Nanobody variants against an Mrr domain protein

The starting design is a 119-residue nanobody (VHH), modelled against a type IV Mrr restriction endonuclease domain-containing protein from a Deltaproteobacteria bacterium.

Target: MSEILLYPDVAKWFKIYLQARHSHSVVKVYDSHKTNLSRLLFEKGLYRFFPEYNAFDIKIDITATIKSKRDFDLAFVECKLKPITLKDVGQIVGYSRVARPKYAFIISPEGISGALSSLLLTYGRYDILEYALNRRIRIAKWDIIRKEIDSSSFLPPGEFI

Starting design: QVKLQESGGGLVQPGESLTLSCAVSVRVSSIDNMGWYRQAPGKQREMVASITRSGGPMYLDSVKGRFTVSRDNTKNTVKLQMNSLKPEDTAIYYCNAANRRGGRVYDYWGQGTQVTVSS

In silico complex, binder last:
């Protein structure tokens, strides 16, 4: 199975997830895996909301926008087929520190690697997920059959939503 | 309150040049992003060019190499130099300014200036 095959279902889930939490906002979700974020923001006319946007030389599998009258936020999902590694977390943390999305998810049907599991679950090192004040990478197992995240797999724990 | 006024539109022949100017009522150096949009009859408004406070431009692919956006902090204007004009460049051109403050965006638009490239 190619990771690309996950994107339509993940994008559909992500729109529902975000819209439920931002009922007074317009949520749009894009398959952005082939598009540099700076180019996406330019092409969609969104550059004007991000003063430094032309420096966003990064690619995210799925990018969402959450728009109200004066507020404009980004949200990210990275999709993996294999277990999520520490390298994968490092990459999305780095990207998320640059663009400062309101939400940043990394998901896989296979969950997380043993090394990442040790850091997060055994040693409680949830600080490695932090990319901004009160904003951490959200990790979840993807349920291919139900086409949604497995809420019991959510990391950090206690913040399903 | 930011006010924007475009000028420099007109009727030209294919291959000719025009310079659009956007006068800004506040210091242009205080604005995070300036841009030019255009809207042709029967079409949706599209981004043409943008320029950040630091002077980093981006362009619509079809105008890249022909159009140049710039800021003039002394004259308090943003300009769009349009070279090698084609009939498909015919549109109303709008200046846009945007600031982001405390997570909120303040968005300002000019009235537009007509550019017509005769076929």
């Amino acid at each position: 199975m190619s990771e690309i095959l996950l994107y339509p279902d993940v994008a559909k889930w992500f729109k529902i997830y975000l819209q439920a939490r931002h009922s007074h906002s317009v949520v749009k979700v894009y398959d952005s895996h082939k598009t540099n974020l700076s180019r996406l923001l330019f092409e969609k006319g969104l550059y004007r909301f991000f003063p430094e946007y032309n420096a966003f030389d990064i690619k995210i599998d799925i990018t969402a926008t959450i728009k109200s009258k004066r507020d404009f936020d980004l949200a990210f999902v990275e999709c993996k087929l294999k277990p999520i590694t520490l390298k994968d977390v490092g990459q999305i943390v780095g990207y998320s520190r640059v663009a400062r999305p309101k939400y940043a998810f990394i998901i896989s049907p296979e969950g997380i690697s043993g090394a990442l599991s040790s850091l997060l679950l055994t040693y409680g090192r949830y600080d490695i997920l932090e990319y901004a004040l009160n904003r951490r990478i959200r990790i979840a197992k993807w349920d291919i059959i139900r086409k949604e995240i497995d809420s019991s797999s959510f990391l950090p724990p206690g913040e399903f939503i | 309150q930011v006010k924007l006024q475009e000028s420099g539109g007109g009727l030209v022949q294919p291959g000719e040049s025009l310079t659009l100017s956007c006068a800004v009522s506040v210091r242009v150096s205080s604005i995070d992003n300036m841009g030019w949009y255009r809207q042709a009859p029967g079409k949706q408004r599209e981004m043409v060019a943008s320029i950040t406070r630091s002077g980093g431009p981006m362009y619509l692919d079809s105008v890249k190499g022909r159009f140049t956006v710039s800021r003039d902090n002394t004259k308090n204007t943003v300009k769009l130099q349009m070279n090698s004009l084609k009939p498909e460049d015919t549109a109303i051109y709008y200046c846009n300014a945007a600031n982001r403050r405390g997570g909120r965006v303040y968005d300002y638009w000019g009235q537009g200036t007509q550019v017509t490239v005769s076929s």

Numbering is sequential along each chain, with no antibody scheme. The binder's CDR2 and nearby framework cover a largely helical target patch around Phe42, Tyr47 and Tyr53. CDR1 meets target Tyr47 through Pro51, and CDR3 reaches Arg48, Phe49 and Arg70. All structures, and all judgments of whether binding rises, falls or holds, are computed rather than measured. Every edit is to the binder.

1. Variant Gly35Arg/Met58Phe/Tyr59Trp is predicted to be strongly affinity-reducing. In the starting design, Gly35 grazes target Tyr47, Met58 lies across Ser38, Arg39, Phe42, Tyr53 and Asn54, and the Tyr59 backbone hydrogen-bonds to Arg39. All three replacements add bulk, but the variant has no reliable pose to show which matters.

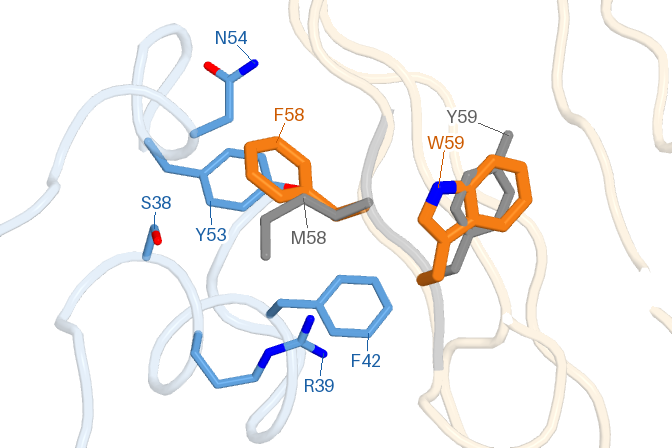
Met58Phe/Tyr59Trp overlaid on the earlier pose near target Arg39, Phe42 and Tyr53, with old side chains gray, new ones orange and target residues blue. Throughout, dashed lines are the polar contacts of just the one model drawn; only those that persist from model to model count as bonds in the text.

2. Gly103Lys/Arg104Leu/Asp107Gly versus the running best: predicted to be much weaker. Binder Gly103 and Arg104 lie by target Arg70, and Asp107 forms a salt bridge with Arg48. Removing that bridge while adding a lysine near Arg70 may be unfavorable, though no edit is isolated and the placement is uncertain.

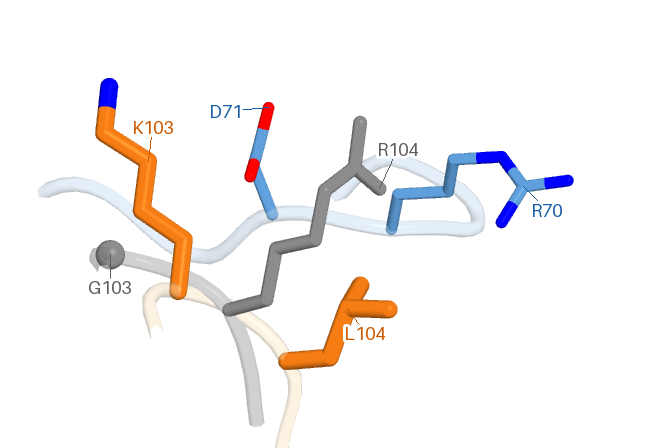
Gly103Lys/Arg104Leu beside target Arg70 and Asp71.

3. Consider Gly35Arg alone, which is predicted to worsen binding greatly. No dependable pose emerges. The glycine, at the end of CDR1 beside target Tyr47, probably leaves no room for a long, charged side chain. This edit could account for variant 1 by itself.

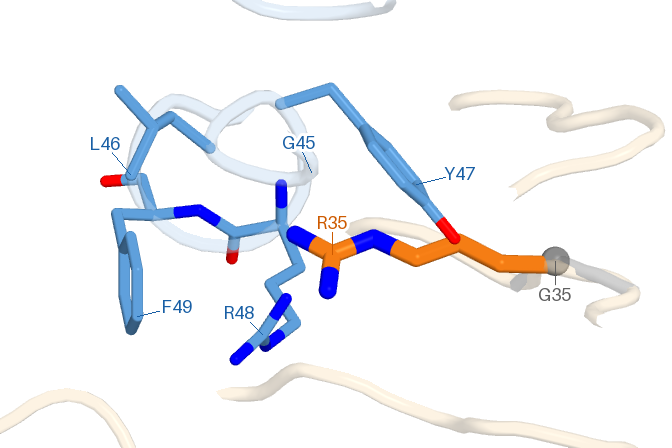
Gly35Arg overlaid on the earlier pose near target Tyr47 and Arg48.

4. Following Met34Phe/Arg104Ser/Val105Phe, the binder is expected to bind about as tightly as the running best. Position 34 still only brushes target Tyr47, and Ser104 still meets Arg70. Phe105 keeps the valine's contacts with Phe49 and Arg70 and also reaches Arg48. Binder Asn96 gains a hydrogen bond to Tyr47, while Asn33 and Tyr37 lose contacts with Arg48, so the changes may cancel.

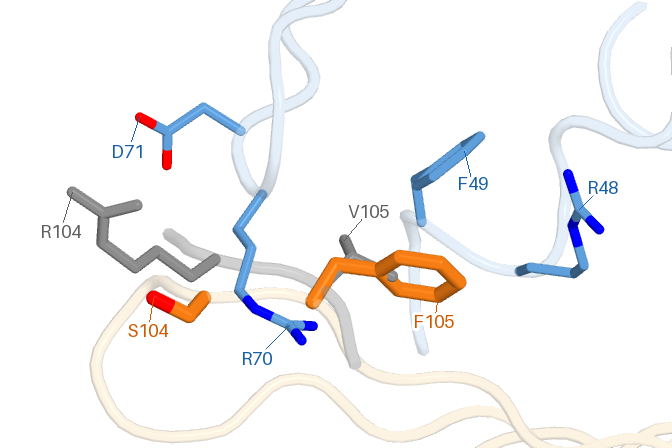
Arg104Ser/Val105Phe near target Arg48, Phe49 and Arg70.

5. Asn33His: predicted binding improves over the running best. The CDR1 histidine keeps the asparagine's hydrogen bonds to the target backbone at Tyr47 and Phe50, and extends its packing to Pro51 and Tyr53. A polar ring plausibly suits a site offering both backbone partners and ring surfaces. Nearby, binder Tyr37 stops packing against Tyr47, and Arg100 shifts from Pro51 to Phe49. The edit is carried forward.

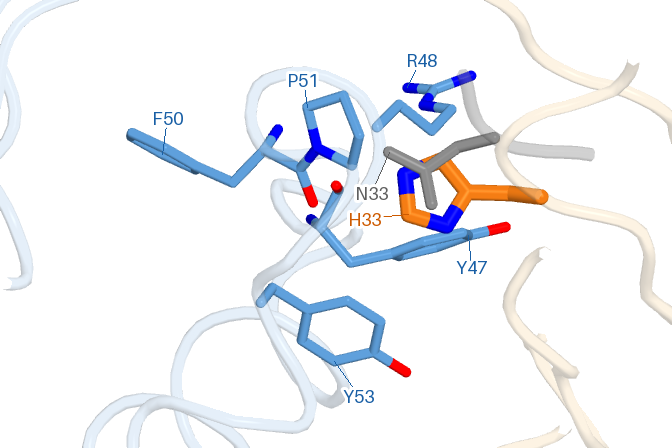
Asn33His among target Tyr47, Phe50, Pro51 and Tyr53.

6. With His33Asp introduced, predicted affinity falls sharply, and the binder has no clear placement. Histidine and asparagine can both donate hydrogen bonds to the target backbone at Tyr47 and Phe50. Aspartate normally cannot, and would probably bury a charge there.

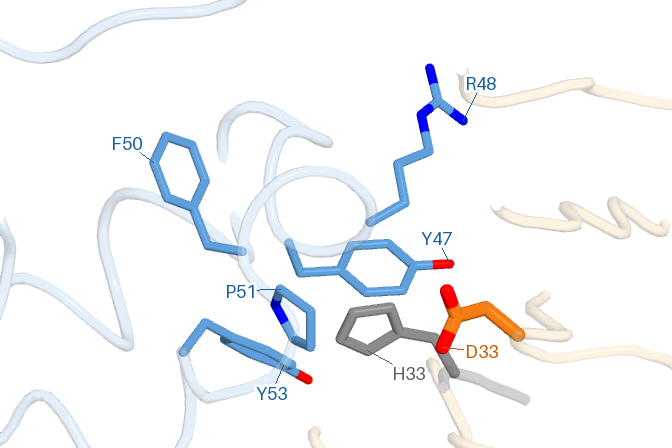
His33Asp near target Tyr47, Phe50 and Tyr53.

7. Variant Ser50Val is predicted to be affinity-enhancing. The CDR2 serine touches target Tyr47 and hydrogen-bonds to Tyr53. Valine gives up that bond and packs against both Phe42 and Tyr47, while binder Met47 adds contact with Glu43 and Gly45. This aromatic patch seems to value a nonpolar group above a hydroxyl. Val50 joins His33 in the running best.

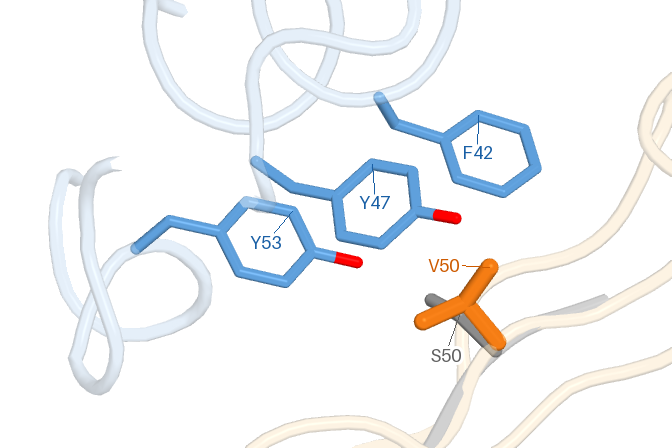
Ser50Val beside target Phe42, Tyr47 and Tyr53.

8. Asp32Glu/Thr52Lys/Arg100Tyr versus the running best: far weaker in the prediction. Binder Asp32 rests on target Pro51, Thr52 on Tyr53 and Asn54, and Arg100 bonds to the Phe49 backbone. The variant changes all three CDRs at once and yields no trustworthy pose, so the cause is unresolved.

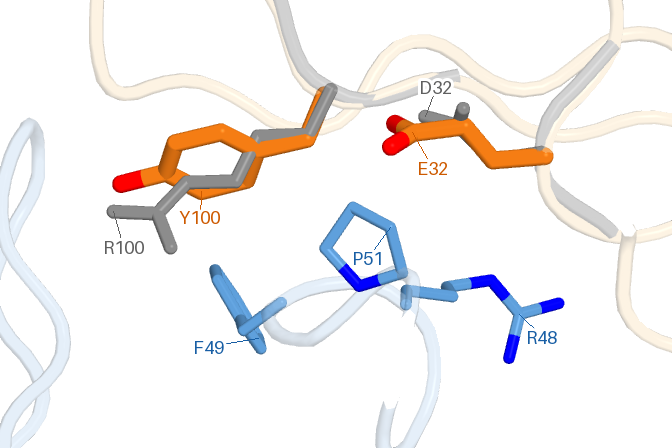
Asp32Glu and Arg100Tyr overlaid on the earlier pose near target Arg48, Phe49 and Pro51.

9. Consider Gly55Ala, which is expected to weaken binding severely. The glycine only skims target Asn54, yet an added methyl group leaves the binder without a convincing pose. The contacts do not explain this; CDR2 may need a backbone turn that favors glycine.

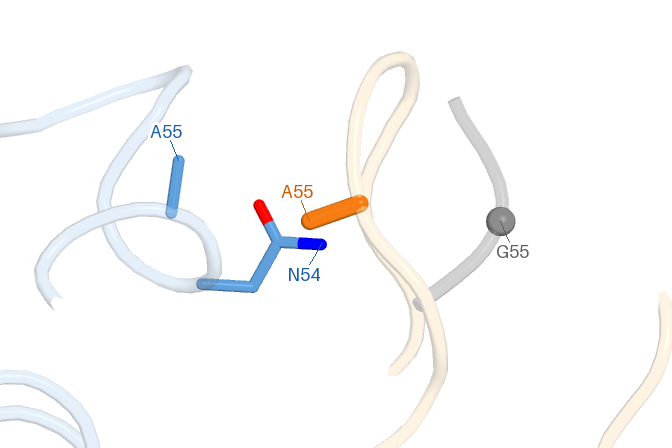
Gly55Ala overlaid on the earlier pose beside target Asn54 and Ala55.

10. Following Thr52Asn, the binder is predicted to hold the target about as tightly as before. The threonine's packing on target Tyr53 and Asn54 gives way to hydrogen bonds with Asn54 and the Pro51 backbone. The trade appears even, and Thr52 stays.

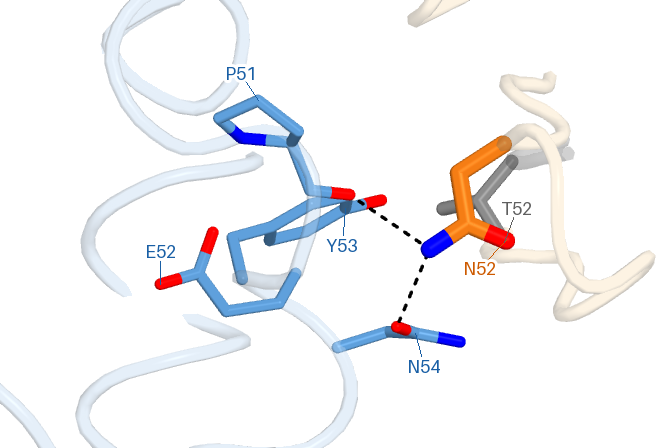
Thr52Asn near target Pro51, Tyr53 and Asn54.

11. Thr52Ser/Pro57Ala/Val105Pro: modelled binding improves over the running best. Ser52 touches the target more lightly than threonine, Ala57 newly brushes Asn54, and Pro105 packs on Arg48 and Phe49 as valine does. Binder Arg100 moves its packing back to Pro51. These contacts offer no clear explanation; a more relaxed CDR2 or stiffer CDR3 might contribute. None of the edits can be credited alone, and all three are carried forward.

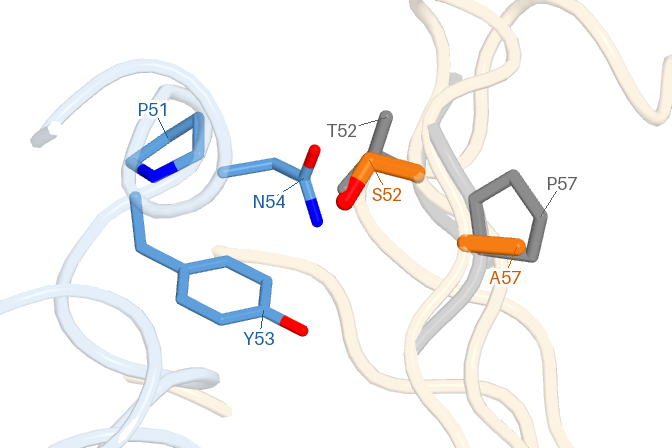
Thr52Ser/Pro57Ala near target Pro51, Tyr53 and Asn54.

12. With Asp32Tyr/Val50Ser/Arg104Ser introduced, computed affinity drops steeply and the pose becomes uncertain. The serine at 104 removes a positive charge near target Arg70, but the variant also undoes the favorable Val50 against Phe42 and Tyr47 and puts a large ring by Pro51. Their shares of the loss cannot be separated.

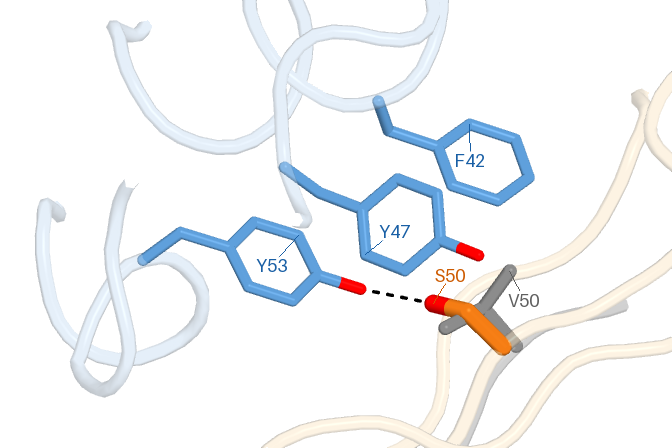
Val50Ser beside target Phe42, Tyr47 and Tyr53.

13. Variant Asp32Val is predicted to be strongly affinity-reducing. Valine packs on target Pro51 just as aspartate does, so the contacts do not account for the loss. Aspartate's short, polar side chain may help shape CDR1.

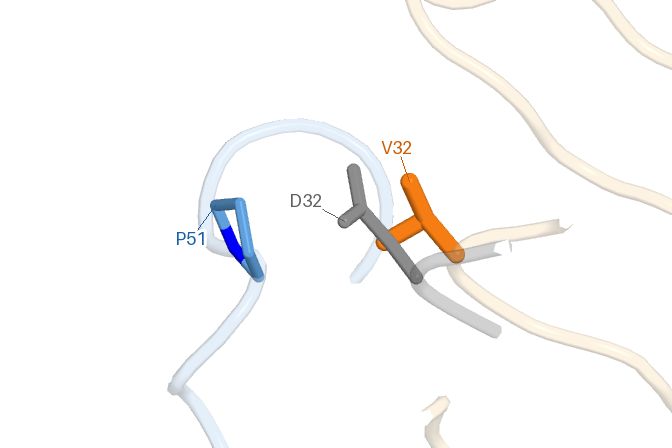
Asp32Val against target Pro51.

14. Arg100Tyr versus the running best: predicted to be roughly equivalent. The CDR3 tyrosine loses the hydrogen bond to the target's Phe49 backbone but packs on Phe49 as well as Pro51, which apparently compensates. This edit alone therefore seems unlikely to explain variant 8.

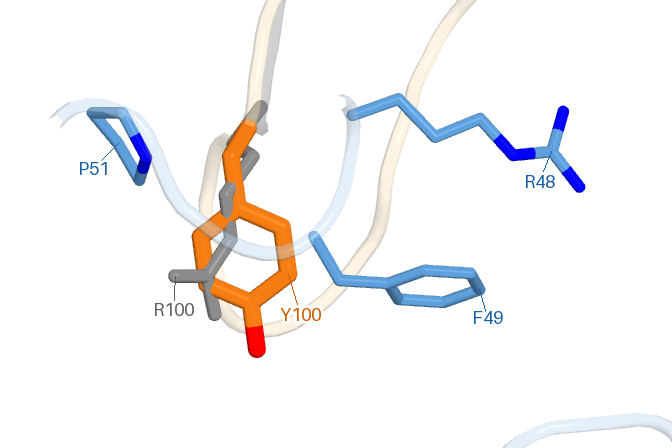
Arg100Tyr near target Arg48, Phe49 and Pro51.

15. Consider Arg100Phe, which is expected to leave binding about the same. Phenylalanine covers target Phe49 and Pro51 as tyrosine does, suggesting that the ring compensates and the hydroxyl adds little. Arg100 stays.

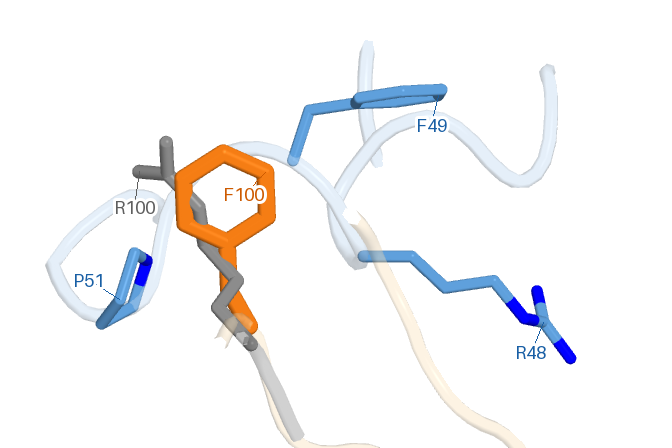
Arg100Phe near target Arg48, Phe49 and Pro51.

16. Following Asp32Glu, the binder is predicted to bind less tightly. Glutamate retains the charge and the contact with target Pro51, but binder Arg100 loses its bond to the Phe49 backbone. Negative charge alone seems insufficient at position 32.

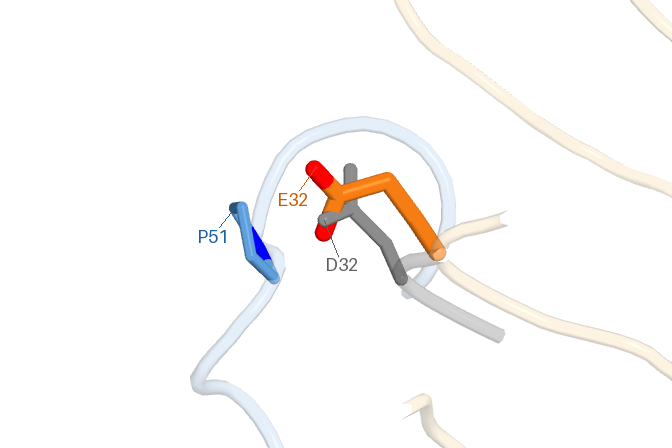
Asp32Glu against target Pro51.

17. Asp32Tyr: predicted binding deteriorates versus the running best. Tyrosine also rests on target Pro51, with no new partner, and the contacts again leave the decline unexplained. Taken with valine and glutamate, it suggests that aspartate's combination of size and polarity matters.

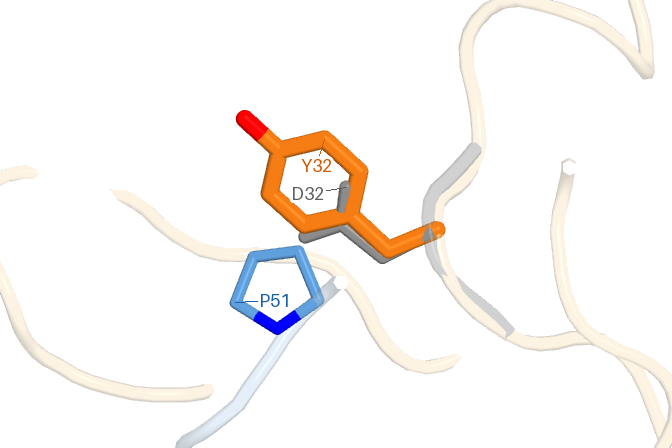
Asp32Tyr against target Pro51.

18. With Gly56Ile/Ala98Pro/Asp107Ala introduced, expected affinity falls a long way, and no pose is well supported. Binder Gly56 and Ala98 only graze target Asn54 and Arg48, respectively, but their replacements could distort CDR2 and CDR3. As in variant 2, the Asp107 salt bridge to Arg48 is removed, though its share remains unknown.

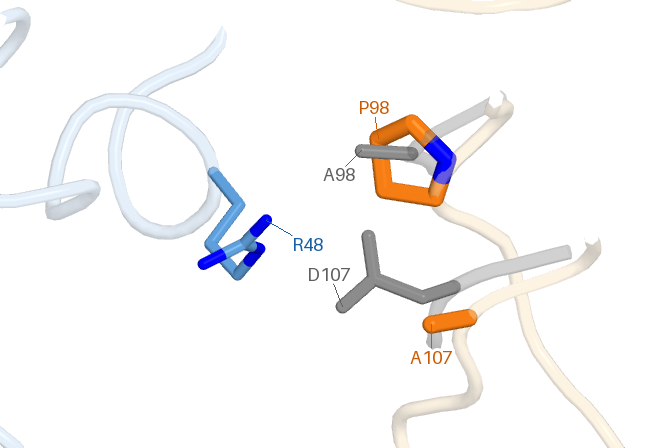
Ala98Pro/Asp107Ala overlaid on the earlier pose beside target Arg48.

The best design overall is variant 11, carrying Asn33His/Ser50Val/Thr52Ser/Pro57Ala/Val105Pro. It is predicted to bind far better than the start, with moderate confidence in the modelled interface.

Final design: QVKLQESGGGLVQPGESLTLSCAVSVRVSSIDHMGWYRQAPGKQREMVAVISRSGGAMYLDSVKGRFTVSRDNTKNTVKLQMNSLKPEDTAIYYCNAANRRGGRPYDYWGQGTQVTVSS

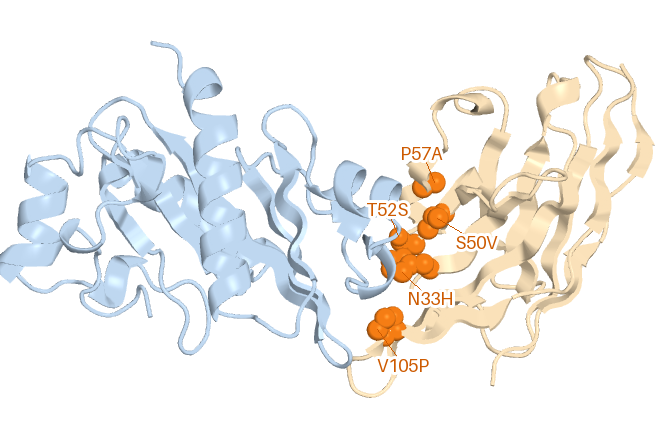
The final complex, with the target pale blue, the binder pale orange and side chains that differ from the start as orange spheres.

The predictions favor a binder that covers the target's Phe42, Tyr47, Pro51 and Tyr53 while hydrogen-bonding to the backbone between them. The clearest preferences are histidine at binder position 33, which both packs and bonds, and a small nonpolar valine at 50, flanked by Met47 and Met58. Asp107 pairs with target Arg48 and looks worth keeping, although it is never edited alone. Ser52, Ala57 and Pro105 are favored as a set. Position 100 accepts arginine or an aromatic ring, and position 52 tolerates small polar residues.

The predictions disfavor aspartate at 33, arginine in place of Gly35, even alanine in place of Gly55, and every tested replacement of Asp32. A residue with little target contact is not necessarily free to change.